Side-chain replacements in a nanobody against a DUF1878 protein

The target is a DUF1878 domain-containing protein from Bacillaceae.

Target sequence: METIEERVERLEFYNELTVKSIDLSAYPFYALIMENKLTEEEMQETEELCTRLAKKYEVMQEEGFVHYTALLIEFAGMLTPKLKPRQAIMALRDQDLFLPLMKKLYELSLTYE

Starting nanobody, numbered sequentially along its chain: EVQLVESGGGLVQPGRSLTLSCAASGFSVSTNGMTWYRQAPGKQRELVAFIVRDFKLYADSVKGRFTISRDNAKNSIYLQMNSLRPEDTALYYCAAKVRSPSRPDYGETYWGQGTQVTVSS

Structure prediction before any mutation:
């Protein structure tokens, strides 16, 4: 019977084989998660934040708003401290996650830099 | 209980400098987003500066003249205002978006009562 320690070693080996088999340049957000050691919960929190802000962005556009800086402030303020806001925006954008929001947030981040 | 207390406002001549302070209690400034807003009579409230960890934003009207900073040991943020102009006259507020322990992607906004800055010759 496999011990817990033996199972972890086997899974780590399989993970190494898996990482060698894929092109992580196509997945910059997942790479950022691994580099900064986010937990599954922290990743989910980030995705939930983006989902909420993406919905807010859609409503603001439908209502004819022209100023969206509040979205960047909320994203940067609520983002996990393990991630830098601009790196997260670029990684999400480049992985095609929450694309309309991430394009707007990136644009805003350049204006207020 | 969350509290924000601004100080450092006053009457100053154009071209002079002033430092505003915002002392926070009930949460940590090291991990929460903090904002300076201002409101002049008859005008809408506007963003002045924002800080969260290493990330800072400034309104175009103050960029290069104002600096936001944080002192984690004193649990405070500051606004250094240089080269003050009459149009900087306003009530300045500190605000914080404080993370919920049960929903870290969500936060409540708290406001201070403000400190008056008047720039006049």
């Amino acid at each position: 019977m496999e011990t817990i320690e033996e199972r972890v070693e086997r899974l780590e080996f399989y993970n190494e084989l898996t990482v060698k088999s894929i092109d992580l340049s196509a997945y910059p957000f997942y790479a950022l998660i691994m580099e900064n050691k986010l937990t599954e919960e922290e990743m989910q929190e980030t995705e939930e934040l983006c989902t909420r802000l993406a919905k807010k962005y859609e409503v603001m556009q439908e209502e004819g708003f022209v100023h969206y800086t509040a979205l960047l402030i909320e994203f940067a303020g609520m983002l996990t401290p393990k991630l830098k806001p601009r790196q997260a925006i670029m990684a999400l954008r480049d992985q095609d996650l929450f694309l309309p929001l991430m394009k707007k947030l990136y644009e805003l981040s350049l204006t207020y830099e | 209980e969350v509290q924000l207390v601004e100080s450092g406002g006053g009457l100053v001549q154009p071209g002079r400098s002033l430092t505003l302070s915002c002392a926070a209690s009930g949460f940590s400034v090291s991990t929460n987003g903090m904002t300076w807003y201002r409101q002049a009579p008859g005008k809408q409230r506007e963003l002045v500066a924002f800080i969260v960890r290493d990330f800072k934003l400034y309104a175009d009207s103050v960029k290069g003249r104002f600096t936001i900073s944080r002192d984690n040991a004193k649990n405070s943020i500051y606004l250094q205002m240089n080269s003050l102009r009459p149009e900087d006259t306003a009530l300045y507020y500190c605000a914080a978006k404080v993370r919920s322990p049960s929903r870290p992607d969500y936060g409540e906004t708290y406001w201070g009562q403000g400190t008056q800055v008047t720039v006049s010759s």

All structures and binding outcomes described here are computed predictions, and none has been measured.

1. What does G107→T do in the binder's CDR3? It ranks worse than the starting design. G107 only grazes the target's M78, and with threonine there the nanobody cannot be placed on the target with confidence. So faint a contact explains little, though the loop may need glycine's small size or backbone freedom.

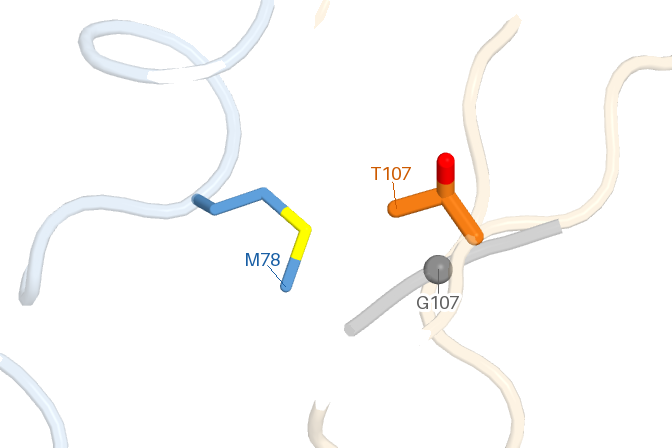
G107→T beside target M78, with the old side chain in gray, the new one in orange and the target in blue. Only one of the repeated predictions is pictured each time, with dashes for its possible hydrogen bonds; a bond that most other predictions lack is treated as absent in the text.

2. How does L57→T fare in CDR2? Predicted binding is far weaker. The binder's L57 rests against the target's L72, I73 and Y112, whereas the threonine variant has no reliable binding position. Threonine is shorter and more polar, so it probably cannot cover this hydrophobic patch.

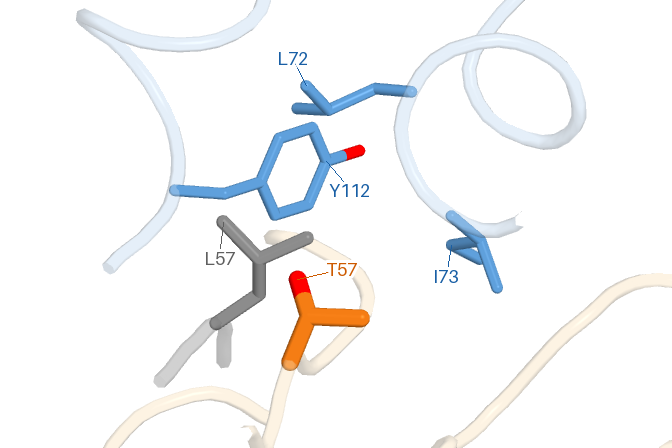
L57→T with target L72, I73 and Y112.

3. What follows from F50→V, also in CDR2? The variant ranks far worse, and the starting design remains the best so far. The ring of F50 lies against the target's I73 and A76, and no dependable complex emerges with valine. Both side chains are hydrophobic, which suggests that reach and shape also matter against this helix.

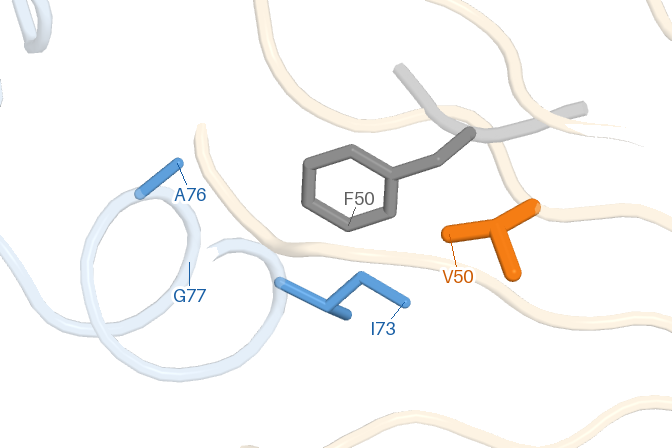
F50→V beside target I73, A76 and G77.

4. Does adding a hydroxyl in CDR2, through F55→Y, make a difference? Predicted binding is improved, and the replacement is kept. F55 touches the target's L72, A76 and P85. Tyrosine keeps A76 and P85, leaves L72, and meets the target's last residue, E113, with a hydrogen bond. Nearby, binder L57 reaches E113 and binder Y58 forms a backbone-to-backbone hydrogen bond with target Y112, although binder R53 loses its bond to the backbone of target L83. The hydroxyl seems to help secure the end of the target chain.

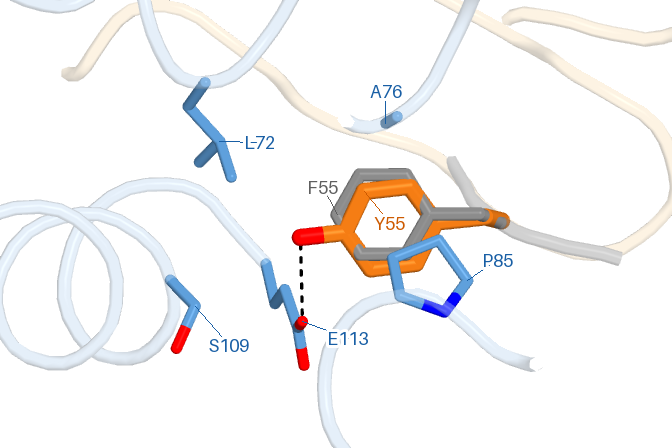
F55→Y with target L72, A76, P85 and E113.

5. What happens with K97→W in CDR3? It is predicted to weaken binding greatly. K97 forms a salt bridge with the target's E74 and leans on M78, while the tryptophan variant finds no convincing fit. The large, rigid rings may be too much for the space beside this helix.

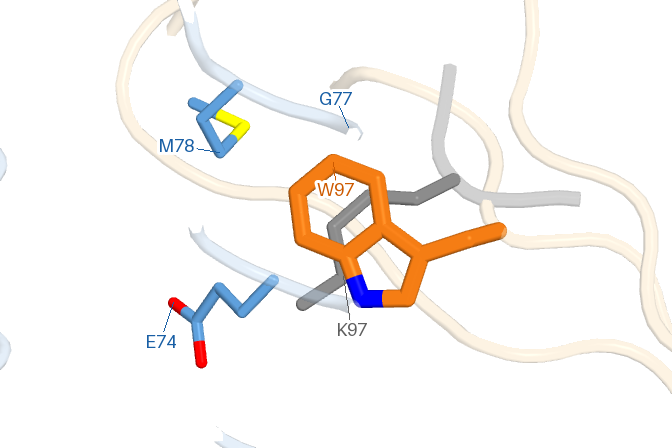
K97→W near target E74, G77 and M78.

6. Where does Y55→V rank? It ranks far worse than the best design so far. Y55 contacts the target's A76, P85 and E113, but with valine the placement of the whole binder becomes uncertain. A short, branched side chain presumably cannot span these residues, and it has no hydroxyl to offer E113.

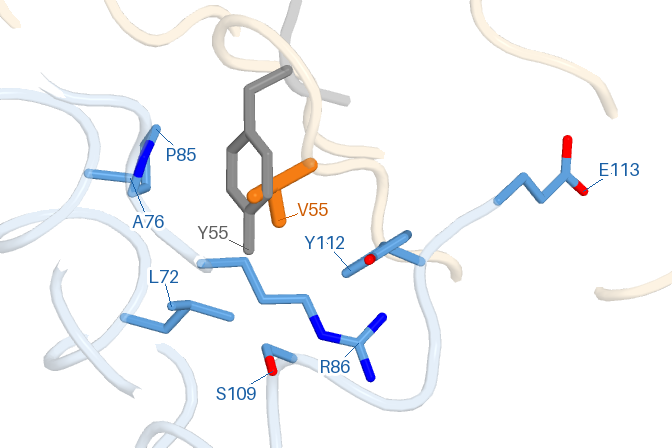
Y55→V among target residues including A76, P85 and E113.

7. How does the design respond to K97→L? It is predicted to bind better, so L97 is carried forward with Y55. Lysine's salt bridge to target E74 gives way to leucine nestling against E74, G77 and M78, and binder R99 loses its hydrogen bond to the backbone of target L79. A close nonpolar fit appears to outweigh both losses. Salt bridges at a surface often contribute less than one might expect, because both charges must shed some water to pair.

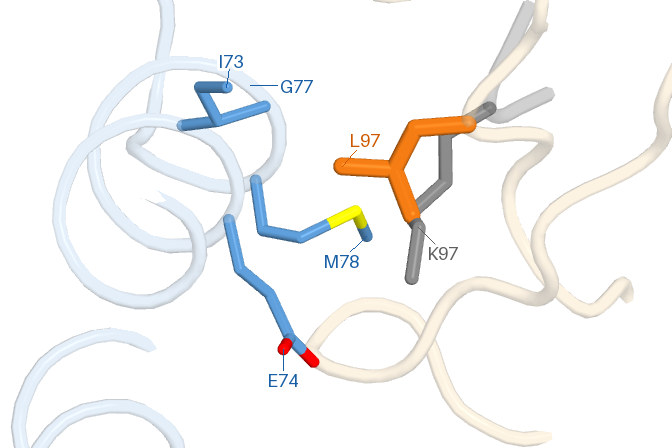
K97→L with target I73, E74, G77 and M78.

8. What is the effect of Y55→M? Predicted binding is greatly reduced. Methionine keeps the contact with target P85 but loses A76 and E113, hydrogen bond included. Binder L47 and Y58 also lose their contacts with target Y112, and binder V52 parts from target G77. A flexible chain seems unable to stand in for the flat ring, and the surrounding interface may loosen as a result.

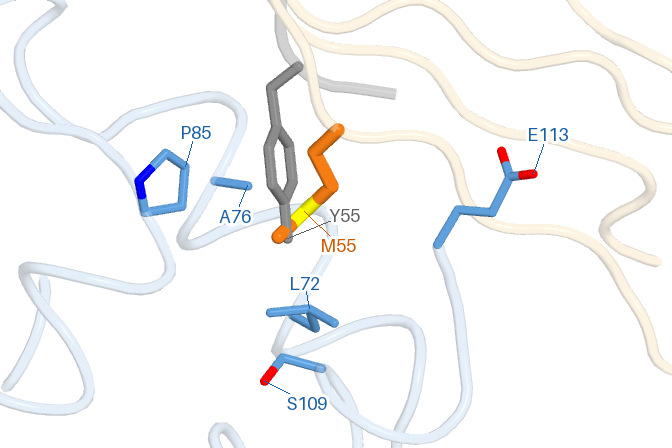
Y55→M beside target L72, A76, P85 and E113.

9. What does a positive charge do here, in Y55→K? This variant is predicted to bind far worse. In principle lysine could pair with the target's E113, yet no trustworthy arrangement of the complex results. Its charge apparently cannot make up for losing the ring against target A76 and P85.

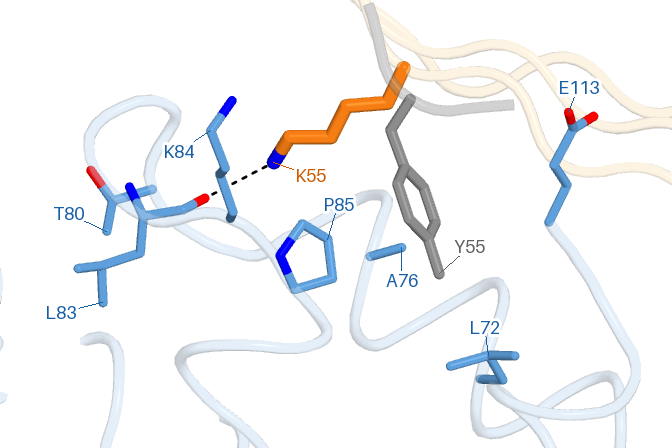
Y55→K among target residues including A76, K84, P85 and E113.

10. How does R53→Y in CDR2 compare? It ranks better, and Y53 joins Y55 and L97 in the best design so far. Arginine and tyrosine both lie against the target's P81, so the contacts alone do not explain the gain. Aromatic rings often stack well on proline, and tyrosine has less flexibility to lose than arginine, either of which could contribute.

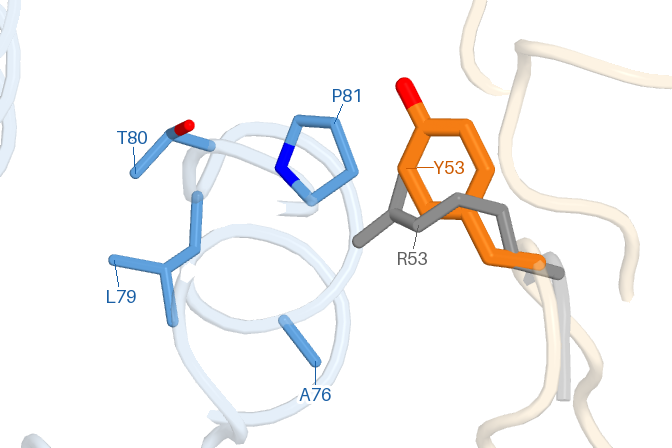
R53→Y with target A76, L79, T80 and P81.

11. Does moving a side-chain branch, as in L97→I, matter? Predicted binding is weaker. Leucine touches the target's E74, G77 and M78, while isoleucine keeps M78 and trades the others for I73. The two residues are equal in size, so shape is the likely cause: branching next to the backbone directs the bulk toward another part of the helix.

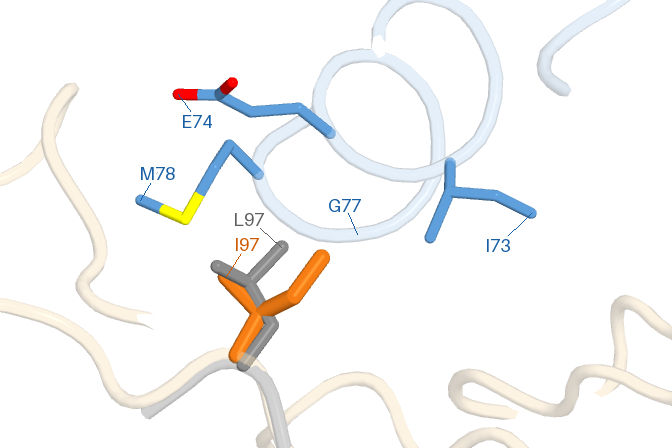
L97→I beside target I73, E74, G77 and M78.

12. What comes of F50→L? It ranks far worse. Where phenylalanine covers the target's I73 and A76, leucine merely brushes A76. Binder Y55 also loses its hold on target E113, and binder K63 gains a contact with E113 but loses its hydrogen bond to the backbone of target T111. Together with the valine trial, this suggests that position 50 needs the breadth of an aromatic ring.

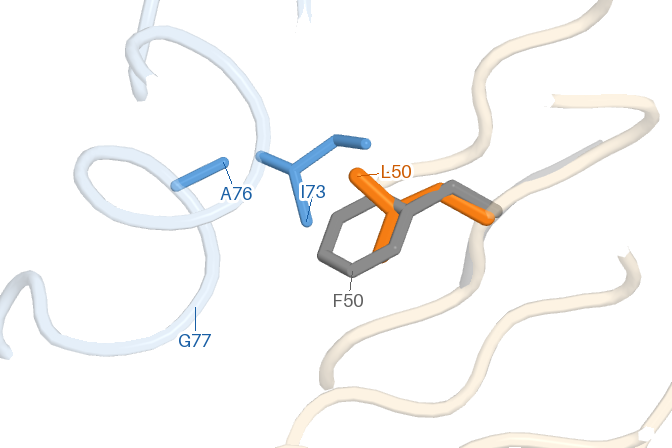
F50→L with target I73, A76 and G77.

13. How does D105→Y in CDR3 turn out? Predicted binding is essentially unchanged, and D105 stays. Aspartate forms a salt bridge with the target's R52 but also sits near the like charge of E48. Tyrosine removes both interactions while preserving the packing against target E48 and L49 and the backbone hydrogen bond to R52. The lost attraction and the relieved repulsion may roughly cancel.

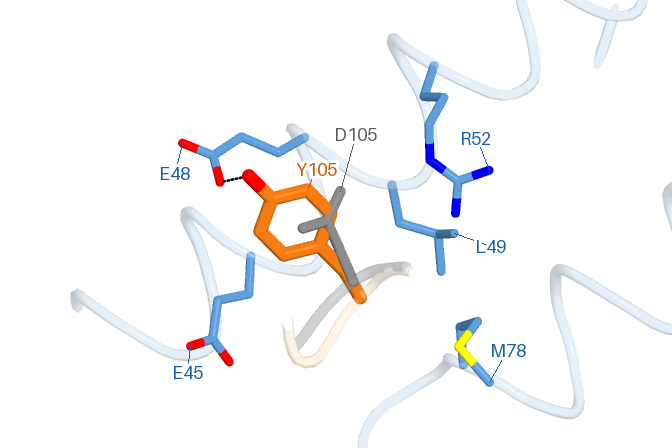
D105→Y near target E45, E48, L49 and R52.

14. And S102→V, in the same loop? It ranks about the same and is not kept. Neither serine nor valine makes lasting contact with the target, which probably explains why exchanging a polar side chain for a nonpolar one matters so little.

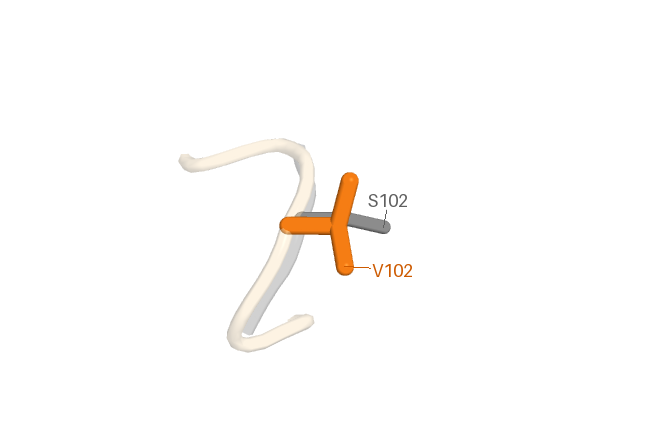
S102→V, with no target residue close enough to be drawn.

15. What happens when L97→G removes a side chain? Predicted binding is much weaker. Leucine's packing against the target's E74, G77 and M78 shrinks to a glancing touch on M78. Binder Y55 and K63 also lose their hydrogen bonds to target E113, so a gap at this CDR3 position may unsettle other parts of the interface.

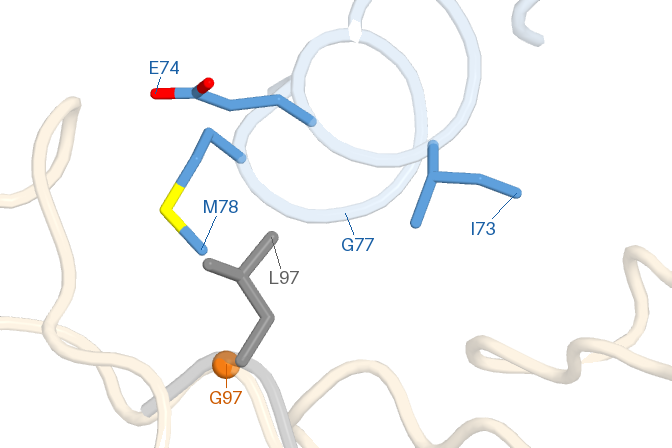
L97→G with target I73, E74, G77 and M78.

16. What does the larger side chain of L57→W bring? The design is predicted to bind much worse. Tryptophan retains leucine's contacts with the target's L72, Y112 and E113, and adds P85. However, binder Y55 now touches target K84 and loses both its contact with A76 and its hydrogen bond to E113. The added bulk seems to push a valuable neighbor out of place.

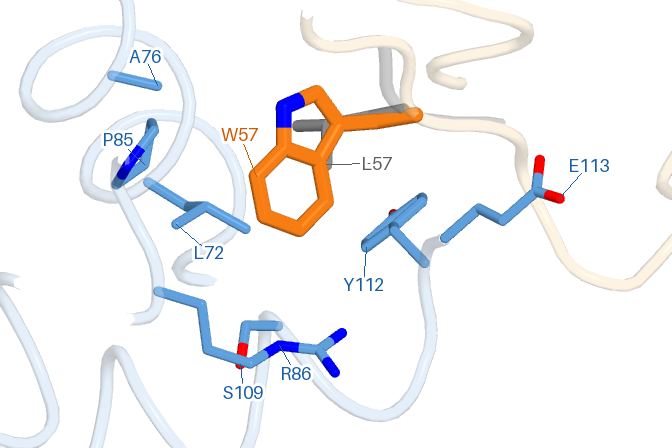
L57→W among target residues including L72, P85, Y112 and E113.

17. How does R99→L in CDR3 affect the design? Predicted binding is sharply reduced. Both side chains rest on the target's M78, but only arginine hydrogen-bonds to the backbone of G77 and M78. Binder Y55 and L57 lose touch with target E113 as well. Backbone carbonyls at the end of a helix welcome a positively charged donor, which is probably why leucine is a poor substitute.

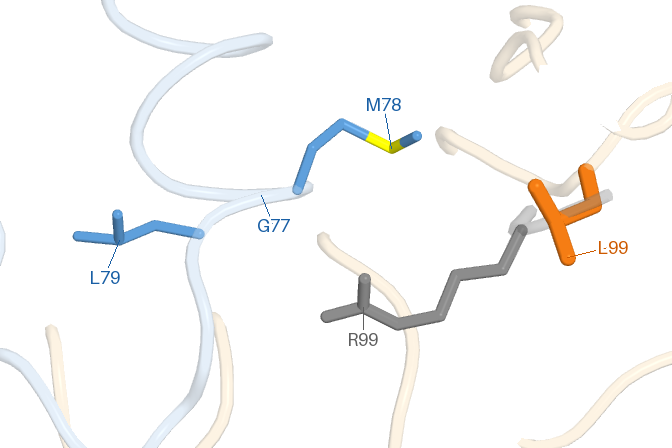
R99→L beside target G77, M78 and L79.

18. What does Y55→F do now that Y53 and L97 are present? It ranks worse, so tyrosine stays. Phenylalanine still meets the target's A76 and P85, but neither touches E113 nor bonds to it. Binder L57 also loses E113, and binder K63 exchanges its hydrogen bond to that residue's backbone for simple packing. As in trial 4, the hydroxyl appears to help organize this corner of the interface.

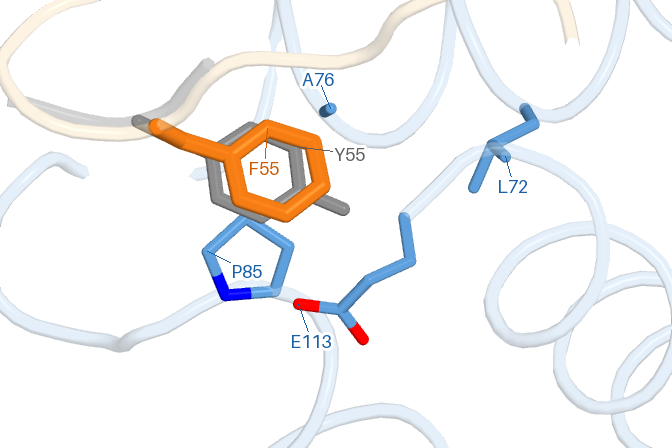
Y55→F with target L72, A76, P85 and E113.

19. What results from reversing a CDR3 charge with R103→E? Predicted binding is about the same, and R103 is retained. Arginine sits near the like charge of the target's R52. Glutamate removes that pairing but forms no persistent contact of its own, suggesting that the repulsion is mild, perhaps because water screens it.

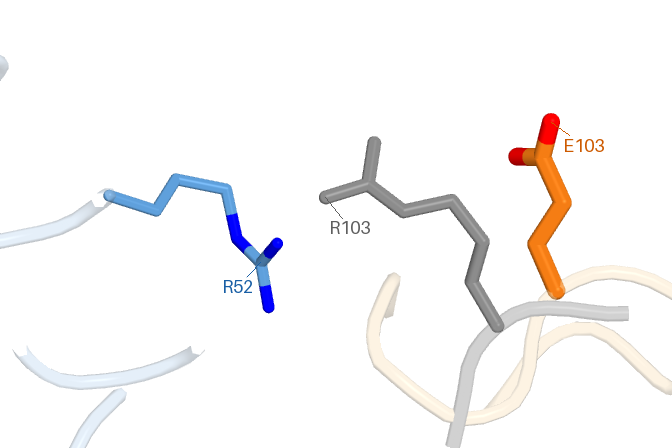
R103→E near target R52.

The best design overall carries R53→Y + F55→Y + K97→L. It ranks far better than the starting design, and its interface is predicted with confidence.

Final sequence: EVQLVESGGGLVQPGRSLTLSCAASGFSVSTNGMTWYRQAPGKQRELVAFIVYDYKLYADSVKGRFTISRDNAKNSIYLQMNSLRPEDTALYYCAALVRSPSRPDYGETYWGQGTQVTVSS

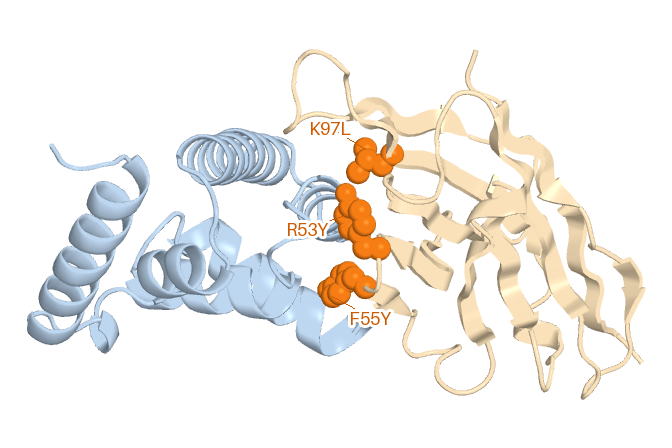
The whole final complex, with the target in pale blue, the binder in pale orange and the side chains that differ from the start as orange spheres.

The predictions favor a binder that covers the target's helix from L72 to M78 and holds the chain end at T111 to E113. In CDR2, that means aromatic F50 against target I73 and A76, tyrosine at 53 against target P81, and a medium-sized hydrophobic L57 against target L72 and Y112. Binder position 55 does best with tyrosine, whose ring meets target A76 and P85 while its hydroxyl bonds to E113. Binder L47, Y58 and K63 support this region in the modelled complex, though no trial replaces them.

In CDR3, the predictions favor leucine at 97, fitted against target E74, G77 and M78, and arginine at 99, donating hydrogen bonds to the target's backbone. Glycine is preferred to threonine at binder position 107, while the replacements tried at 102, 103 and 105 make little difference.

The changes to avoid, by these predictions, are removing the rings at binder positions 50 and 55, putting tryptophan or a small residue at 57 or 97, and giving up the hydrogen bonds of R99. At these positions, matching the shape of the surface and its polar partners appears to count for more than simply adding bulk or hydrophobicity.